Side-chain substitutions in a minibinder against a Myxococcia glutathione transferase

The site on this glutathione transferase from Myxococcia posed a problem of mixed chemistry. Its helices and loops presented greasy methionines, leucines and aromatic rings alongside charged side chains, so a binder had to cover nonpolar surface without stranding charges away from water. All structures and binding outcomes described here were computed, and none was measured.

Target sequence: MLTVYHLETSRSDRVIWLLEELGLDYQVVTFDRDPKTMRAPEAMKALHPLAKAPMLGDGDRILIESGAIFEYLLGRYGDQPGRPQLAPKPSDPDWPDYLQWLHFAEGSAMLPMLLDHFEKAGMCGPVGSSQIAGMARSEMDRLFKALDGILAKQEWMAGPRFTAADCMMGWYIEMIELRGEIAPYPALQRYVAKLAARPARQRAKARAQKAH

Starting binder, 93 residues: SEEIYEIKDGEDPEAHLAAVYQFIMDSLKEIKPSLDPYKQEKLEAFRIFMGDMLDLSLEILDNIKDPADQREYAKSVAKSFKNLFEGFLDKVS

Co-folded model of the target and the binder:
């Protein structure tokens, strides 16, 4: 039995999204924060020493890291007859770009976005005074422009078909819209609209929100 | 209220951050039903971000050994949480 261990305020919805796109059976177990400390509860720590949501259970195995969870699900369950492949095989021409984008959001894109949030919260001194925050802002703008250019020339992140890279990068690009920054990027706008229209994305958002 | 963001004499810094976080989460829960579906998505994204910020702030707090430095850090974080929440409220008003 596949289990998604969800902390009430965590980013587990992209793992749920992949599970819905794969058409797999799964359950969601929701943890609440300790009401006194607001820390993740001890029951969650008992599952894995690093105890960070989302976590995936498969029998006795507990996995963390969204990219690793994606690779695990695709490798173990992703080759289903009669369904679209969500991962190119290593021999496919699209595989190198798929691999790159599958890992790009967490490996490269999230840190500049997090630093920009810190800047806007005033955690880097007066707004506009931090060189590191300025570099993070500049990197974000460069990435948004590059992603817009890529998606102007191809339908999905890794090429002509939807893959698990779109679940990972799509989640990141949706954050651009939710931050109010997508207006200069017409290809990103079109891409987000296509993602929002996917039934599996809609089911994943609904399932992730039930715990709240 | 401005008072929730002010650490009290003798108050544990960890307990203070938890109380500020809880106040913000309770406030978000109260306003959510009055928002249109798009603004509700923005609220959920903000809720996730605040949870990440709390987790990071508590991790940093755990690594500060001097109690006076812990209190100053908690004061700074509480102010940042206030600024983040007020900024969110402005965006959805």

The binder met the target through three helices, with helix 2 supplying most of the contact. Each candidate was made from the parent, meaning the best design so far, and compared with it. Substitutions always refer to the binder.

As far as predicted binding went, the first candidate, E41Y, L58I and D62E, was strongly detrimental. In the parent, these helix 2 positions provided a salt bridge from Glu41 to target Lys205, and both packing from Leu58 and a salt bridge from Asp62 to target Arg39. The candidate could not be docked reliably, so its contacts were unknown. Tyrosine lacks the charge to pair with lysine, but any of the substitutions could have been responsible.

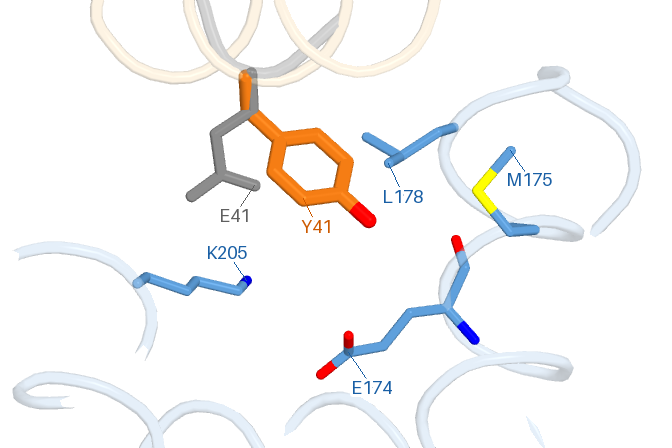
E41Y, laid onto the parent's pose near target Leu178 and Lys205, with the old side chain gray, the new one orange and target residues blue. Here and below, any dashes link polar atoms that lie close in one sampled model; a bond that most other predictions lack is treated as absent in the text.

E41Q with E44M, compared with the parent, was predicted to reduce affinity. Neutral Gln41 only grazed target Lys205, giving up the salt bridge. Met44 settled against target Gln209, and binder Arg47 paired with target Glu8, but these gains apparently did not make up for it.

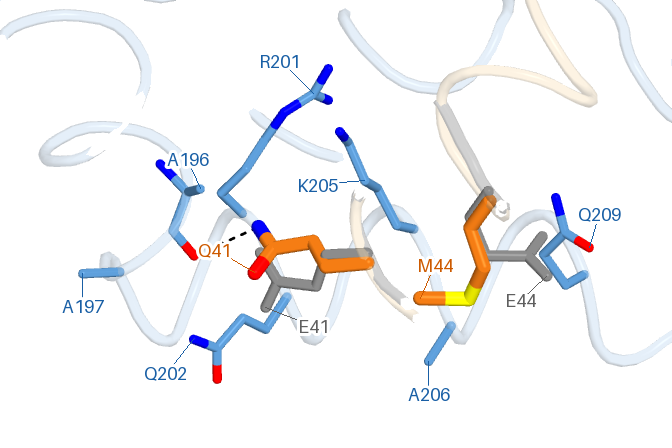
E41Q and E44M near target Lys205 and Gln209, with the old binder laid onto the new pose.

With K42N, I48E and L56D, all in helix 2, modelled binding stayed put. Asn42 moved into contact with target Leu178. Glu48 kept only Thr9 of the target's Thr9, Ser10 and Arg11, while Asp56 traded packing on target Phe118 for a salt bridge to target Lys52. Gains and losses may have cancelled, and the parent was retained.

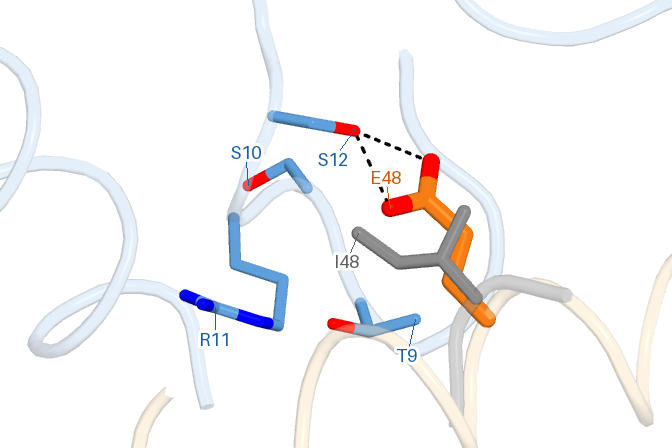
I48E beside target Thr9, Ser10 and Arg11.

For predicted binding, I48F with M53A was beneficial. Ile48 had rested on the target's Thr9 to Arg11 loop, whereas the larger Phe48 kept Arg11 and reached nonpolar Met110, Leu114 and Trp171. Ala53 still touched target Phe118 but released Met123, and binder Phe49 gained target Met110 and Met113. The ring's reach or the reduced bulk at 53 could have let helix 2 seat better. Both were carried forward.

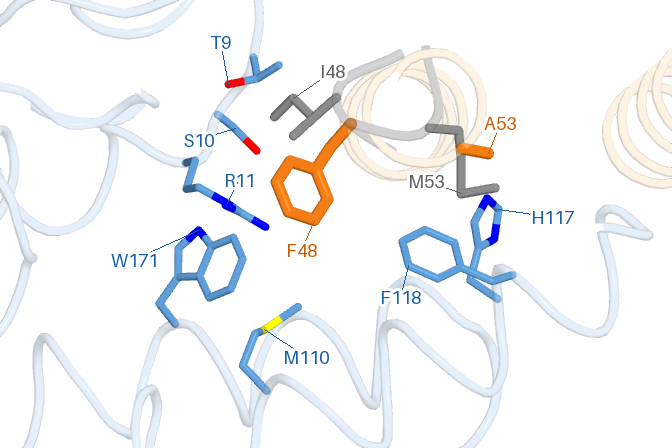
I48F and M53A among target Arg11, Met110, Phe118 and Trp171.

Q22K with D52E was predicted to enhance affinity over the new parent. In helix 1, Lys22 lay against target Met38, as glutamine had. In helix 2, the longer Glu52 kept the salt bridge to target Arg11 and the contact with Leu114, but left Phe118. The contacts did not explain the gain. This candidate became the parent.

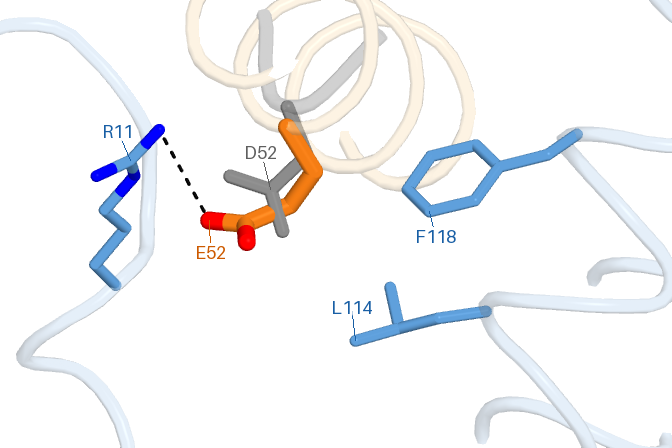
D52E near target Arg11, Leu114 and Phe118.

Under K42I, F49L and S80G, computed binding went up. Ile42 drew back from target Leu178. Leu49 kept target His117 and Arg179, exchanging Met110, Met113 and Leu114 for Met175. In helix 3, Gly80 gave up serine's hydrogen bond to the target's Ala121 backbone, while binder Tyr73 gained one to the Met123 backbone. Binder Glu52 switched from target Arg11 to target Lys52. Smaller side chains may have allowed a better overall fit, and all three substitutions were kept.

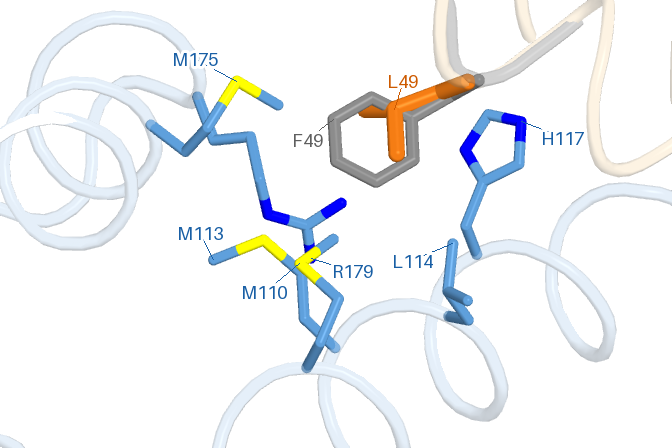
F49L amid target Met110, Leu114, His117, Met175 and Arg179.

In the predictions, E41M with V77F was highly detrimental. Met41 preserved glutamate's packing on target Leu178 and Lys205 but could not form the salt bridge. In helix 3, Phe77 added target Gly122 to valine's contact with Met123, while binder Tyr73 lost its hold on Met123, perhaps crowded out by the new ring. Either loss could have mattered.

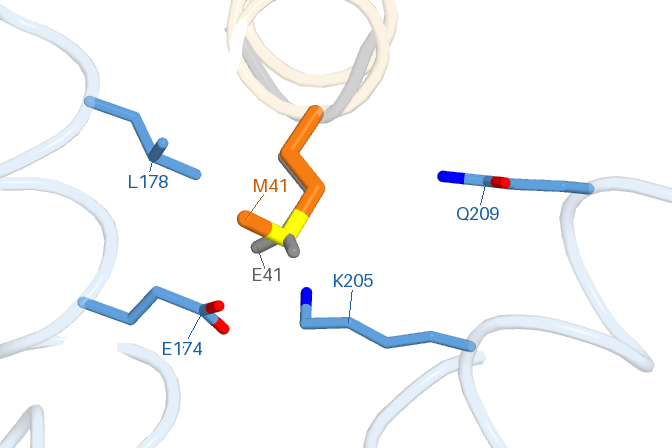
E41M beside target Leu178 and Lys205.

L56Y with S57L was expected to preserve the parent's affinity. Tyr56 stayed on target Phe118, left Met123 and hydrogen-bonded to target Lys52. Leu57 touched target Met123, as serine had. Binder Tyr21 moved from target Arg33 to Glu8. These looked like roughly even exchanges, and neither substitution was kept.

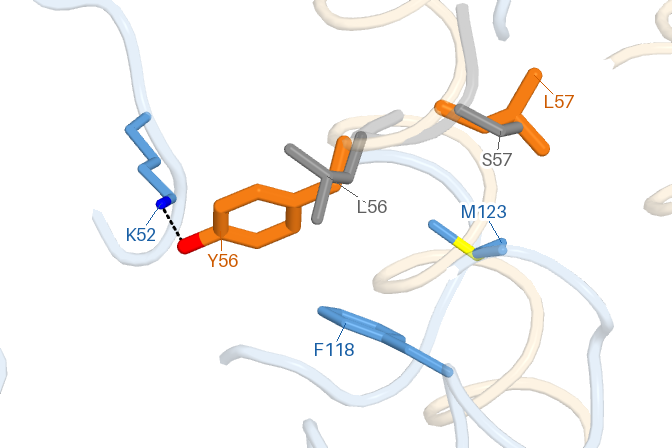
L56Y and S57L near target Lys52, Phe118 and Met123.

With Y38N, Y73K and G80K, modelled binding fell sharply. Tyr38 in helix 2 had hydrogen-bonded to target Glu177, and Tyr73 to the target's Met123 backbone, each also packing against its partner. Neither replacement held a lasting contact. Lys80 touched target Ala121 through Met123, but binder Ser76 lost its bond to the Gly122 backbone, suggesting that helix 3 had been disturbed.

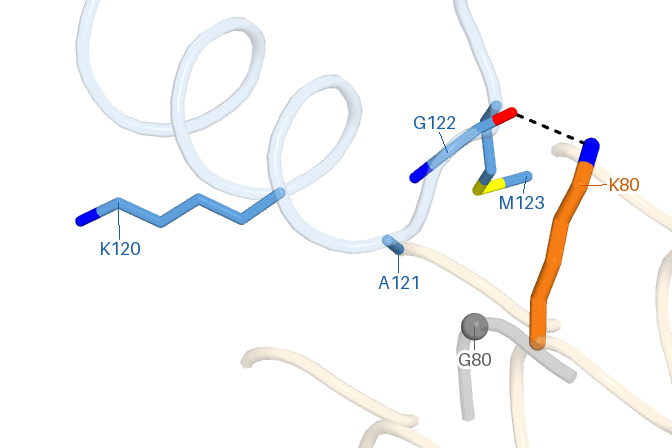
G80K beside target Lys120, Ala121, Gly122 and Met123.

As for predicted binding, S57A with K91R was beneficial. Ala57 kept the contact with target Met123, and its methyl group suits both a helix and a greasy neighbor better than serine's hydroxyl. Near the end of helix 3, Arg91 hydrogen-bonded to the target backbone at Glu177 and Leu178, where lysine had used Leu178 and Arg179. Either modest change could have helped, and both entered the parent.

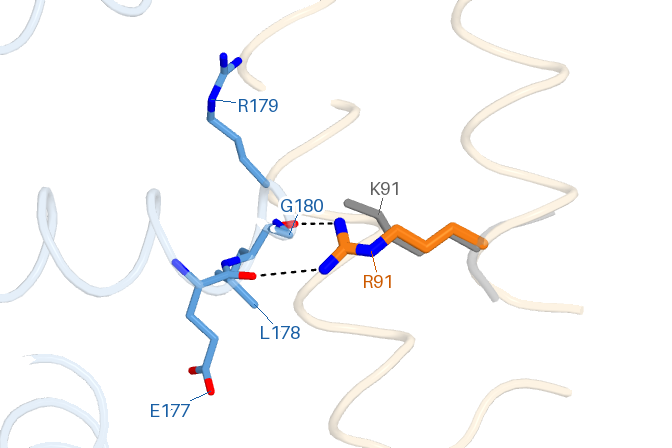
K91R near target Glu177, Leu178 and Arg179.

L49F with R91K, restoring two starting residues, was predicted to leave affinity about the same. Phe49 added target Met110, Met113 and Leu114 to leucine's contacts, and Lys91 returned to the target's Leu178 and Arg179 backbone. Unless their effects cancelled, both positions accepted either residue, hinting that the earlier gains had come from accompanying substitutions. The parent stood.

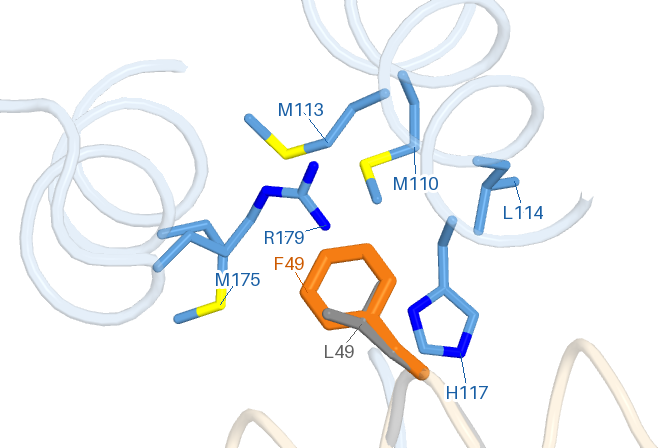
L49F near target Met110, Met113, Leu114 and His117.

With E41V and Y73W, computed binding went far down. Short, uncharged Val41 still touched target Lys205 but lost the salt bridge and the contact with Leu178. Trp73 lay against target Met123 without the backbone hydrogen bond that tyrosine had made. Nonpolar contact seemed a poor replacement for these polar interactions, although their costs could not be separated.

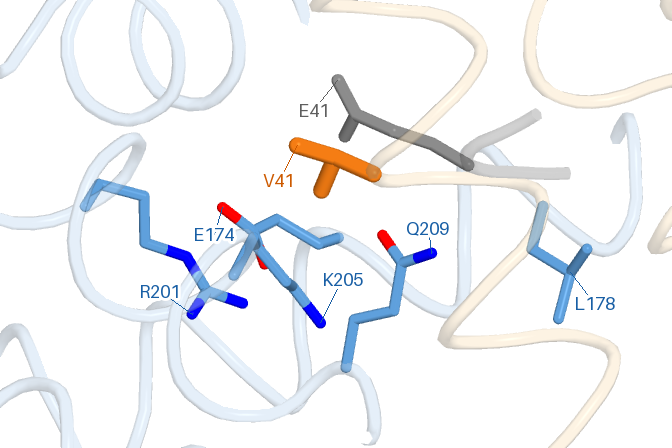
E41V near target Leu178 and Lys205.

Where predicted binding was concerned, Y21R with G80L was very detrimental. Tyr21 in helix 1 had hydrogen-bonded to target Arg33. Arg21 paired with target Glu8 but put a positive charge beside Arg33, a likely repulsion. Leu80 made little contact despite its bulk, and binder Tyr38 and Tyr73 came away from target Glu177 and Met123, respectively.

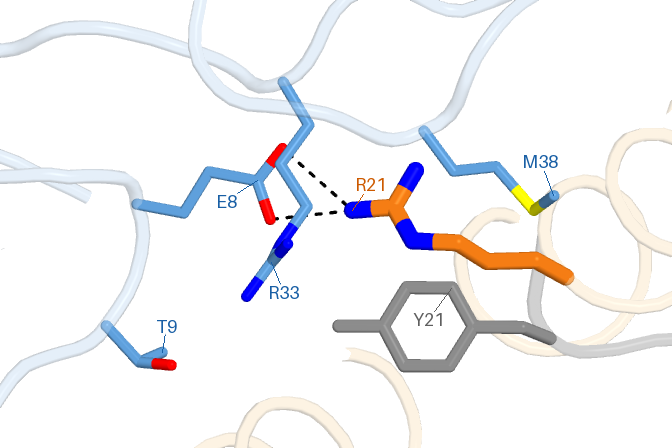
Y21R near target Glu8, Arg33 and Met38.

L49F, L58F and L84V together were predicted to preserve affinity. Phe49 again reached target Met110, Met113 and Leu114, this time leaving Met175. Phe58 remained against target Arg39, and Val84 in helix 3 kept target His117, Lys120 and Ala121. Although binder Ala57 lost target Met123, these positions appeared tolerant of hydrophobic swaps. None was adopted.

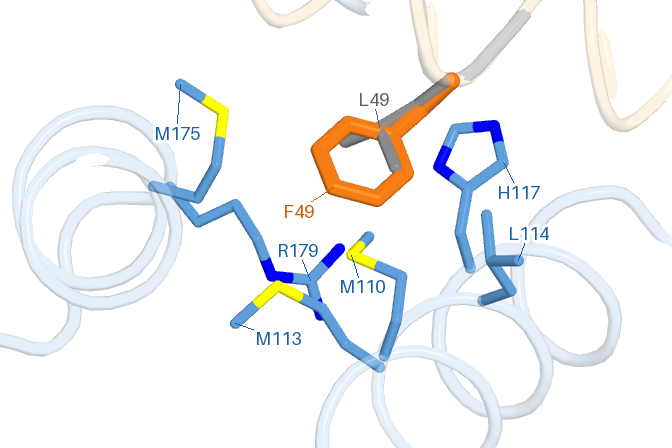
L49F among target Met110, Leu114, His117 and Met175.

With Y38H and F48I, modelled binding held level. His38 hydrogen-bonded to target Glu177, against which tyrosine had packed. Ile48 kept target Ser10 and Arg11 but no longer reached Met110, Trp171 or Met175. Unless histidine compensated, the phenyl ring was dispensable, which pointed tentatively to M53A as the source of their shared gain. The parent was unchanged.

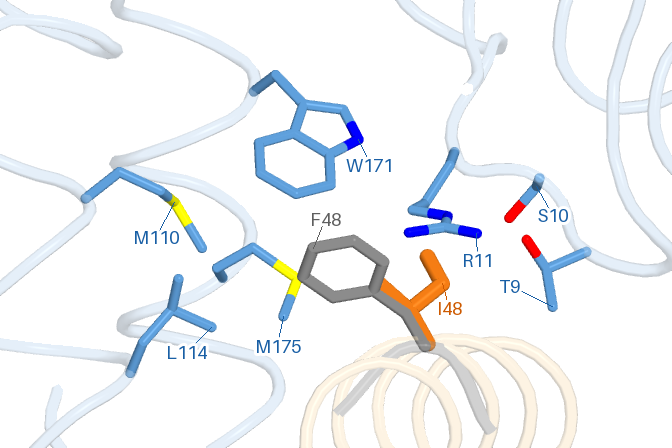
F48I near target Ser10, Arg11, Met110 and Trp171.

For expected binding, Y38R with A53V was severely detrimental. Arg38 added a salt bridge to target Glu177, and Val53 touched target His117, Ala121 and Met123 as well as Phe118. However, binder Leu49 lost its backbone hydrogen bond to target His117, Glu41 left target Leu178, and Ala57 left target Met123. Branched valine may have wedged helix 2 away, though a cost from arginine could not be excluded.

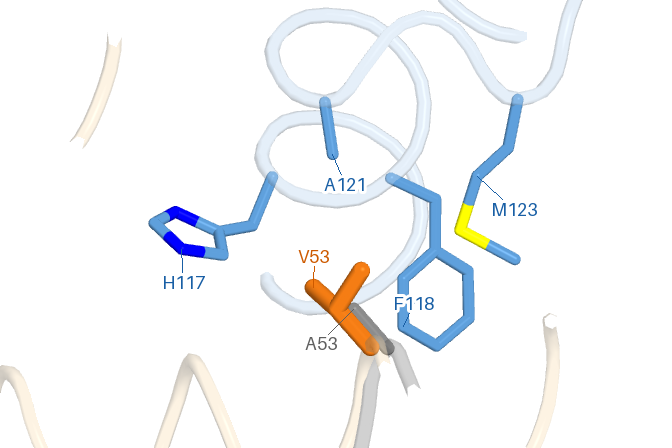
A53V among target His117, Phe118, Ala121 and Met123.

The best design overall was the candidate that introduced S57A and K91R, which also carried Q22K, K42I, I48F, F49L, D52E, M53A and S80G. It had a confidently modelled interface and was predicted to bind far better than the start.

Final binder: SEEIYEIKDGEDPEAHLAAVYKFIMDSLKEIKPSLDPYKQEILEAFRFLMGEALDLALEILDNIKDPADQREYAKSVAKGFKNLFEGFLDRVS

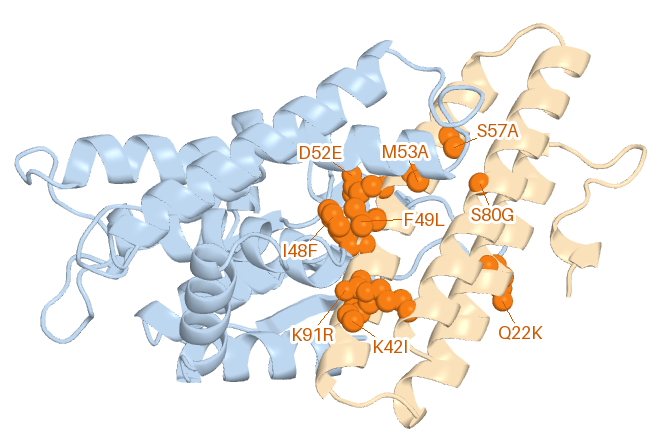
The final complex, with the target pale blue, the binder pale orange and side chains that differ from the start as orange spheres.

The predictions favored a nonpolar center ringed by matched polar partners, although no substitution was tested alone. On the binder, that meant glutamate at 41 for target Lys205, tyrosine at 73 for the target's Met123 backbone, and tyrosine at 21 beside target Arg33. Acidic side chains at 14 and 62 paired with target Arg39, at 55 with target Arg33, and at 52 with target Lys52 or Arg11. Positions 48, 49, 56, 58 and 84 supplied packing with some latitude in side chain, and either arginine or lysine served at 91.

The models also favored small residues at binder positions 53 and 80, facing the target's Phe118 to Met123 stretch, with alanine at 57, where leucine was tolerated too. The changes to avoid, by these predictions, were removing the charge at 41, replacing Tyr73, placing a positive charge beside target Arg33, and adding bulk at 53, 77 or 80.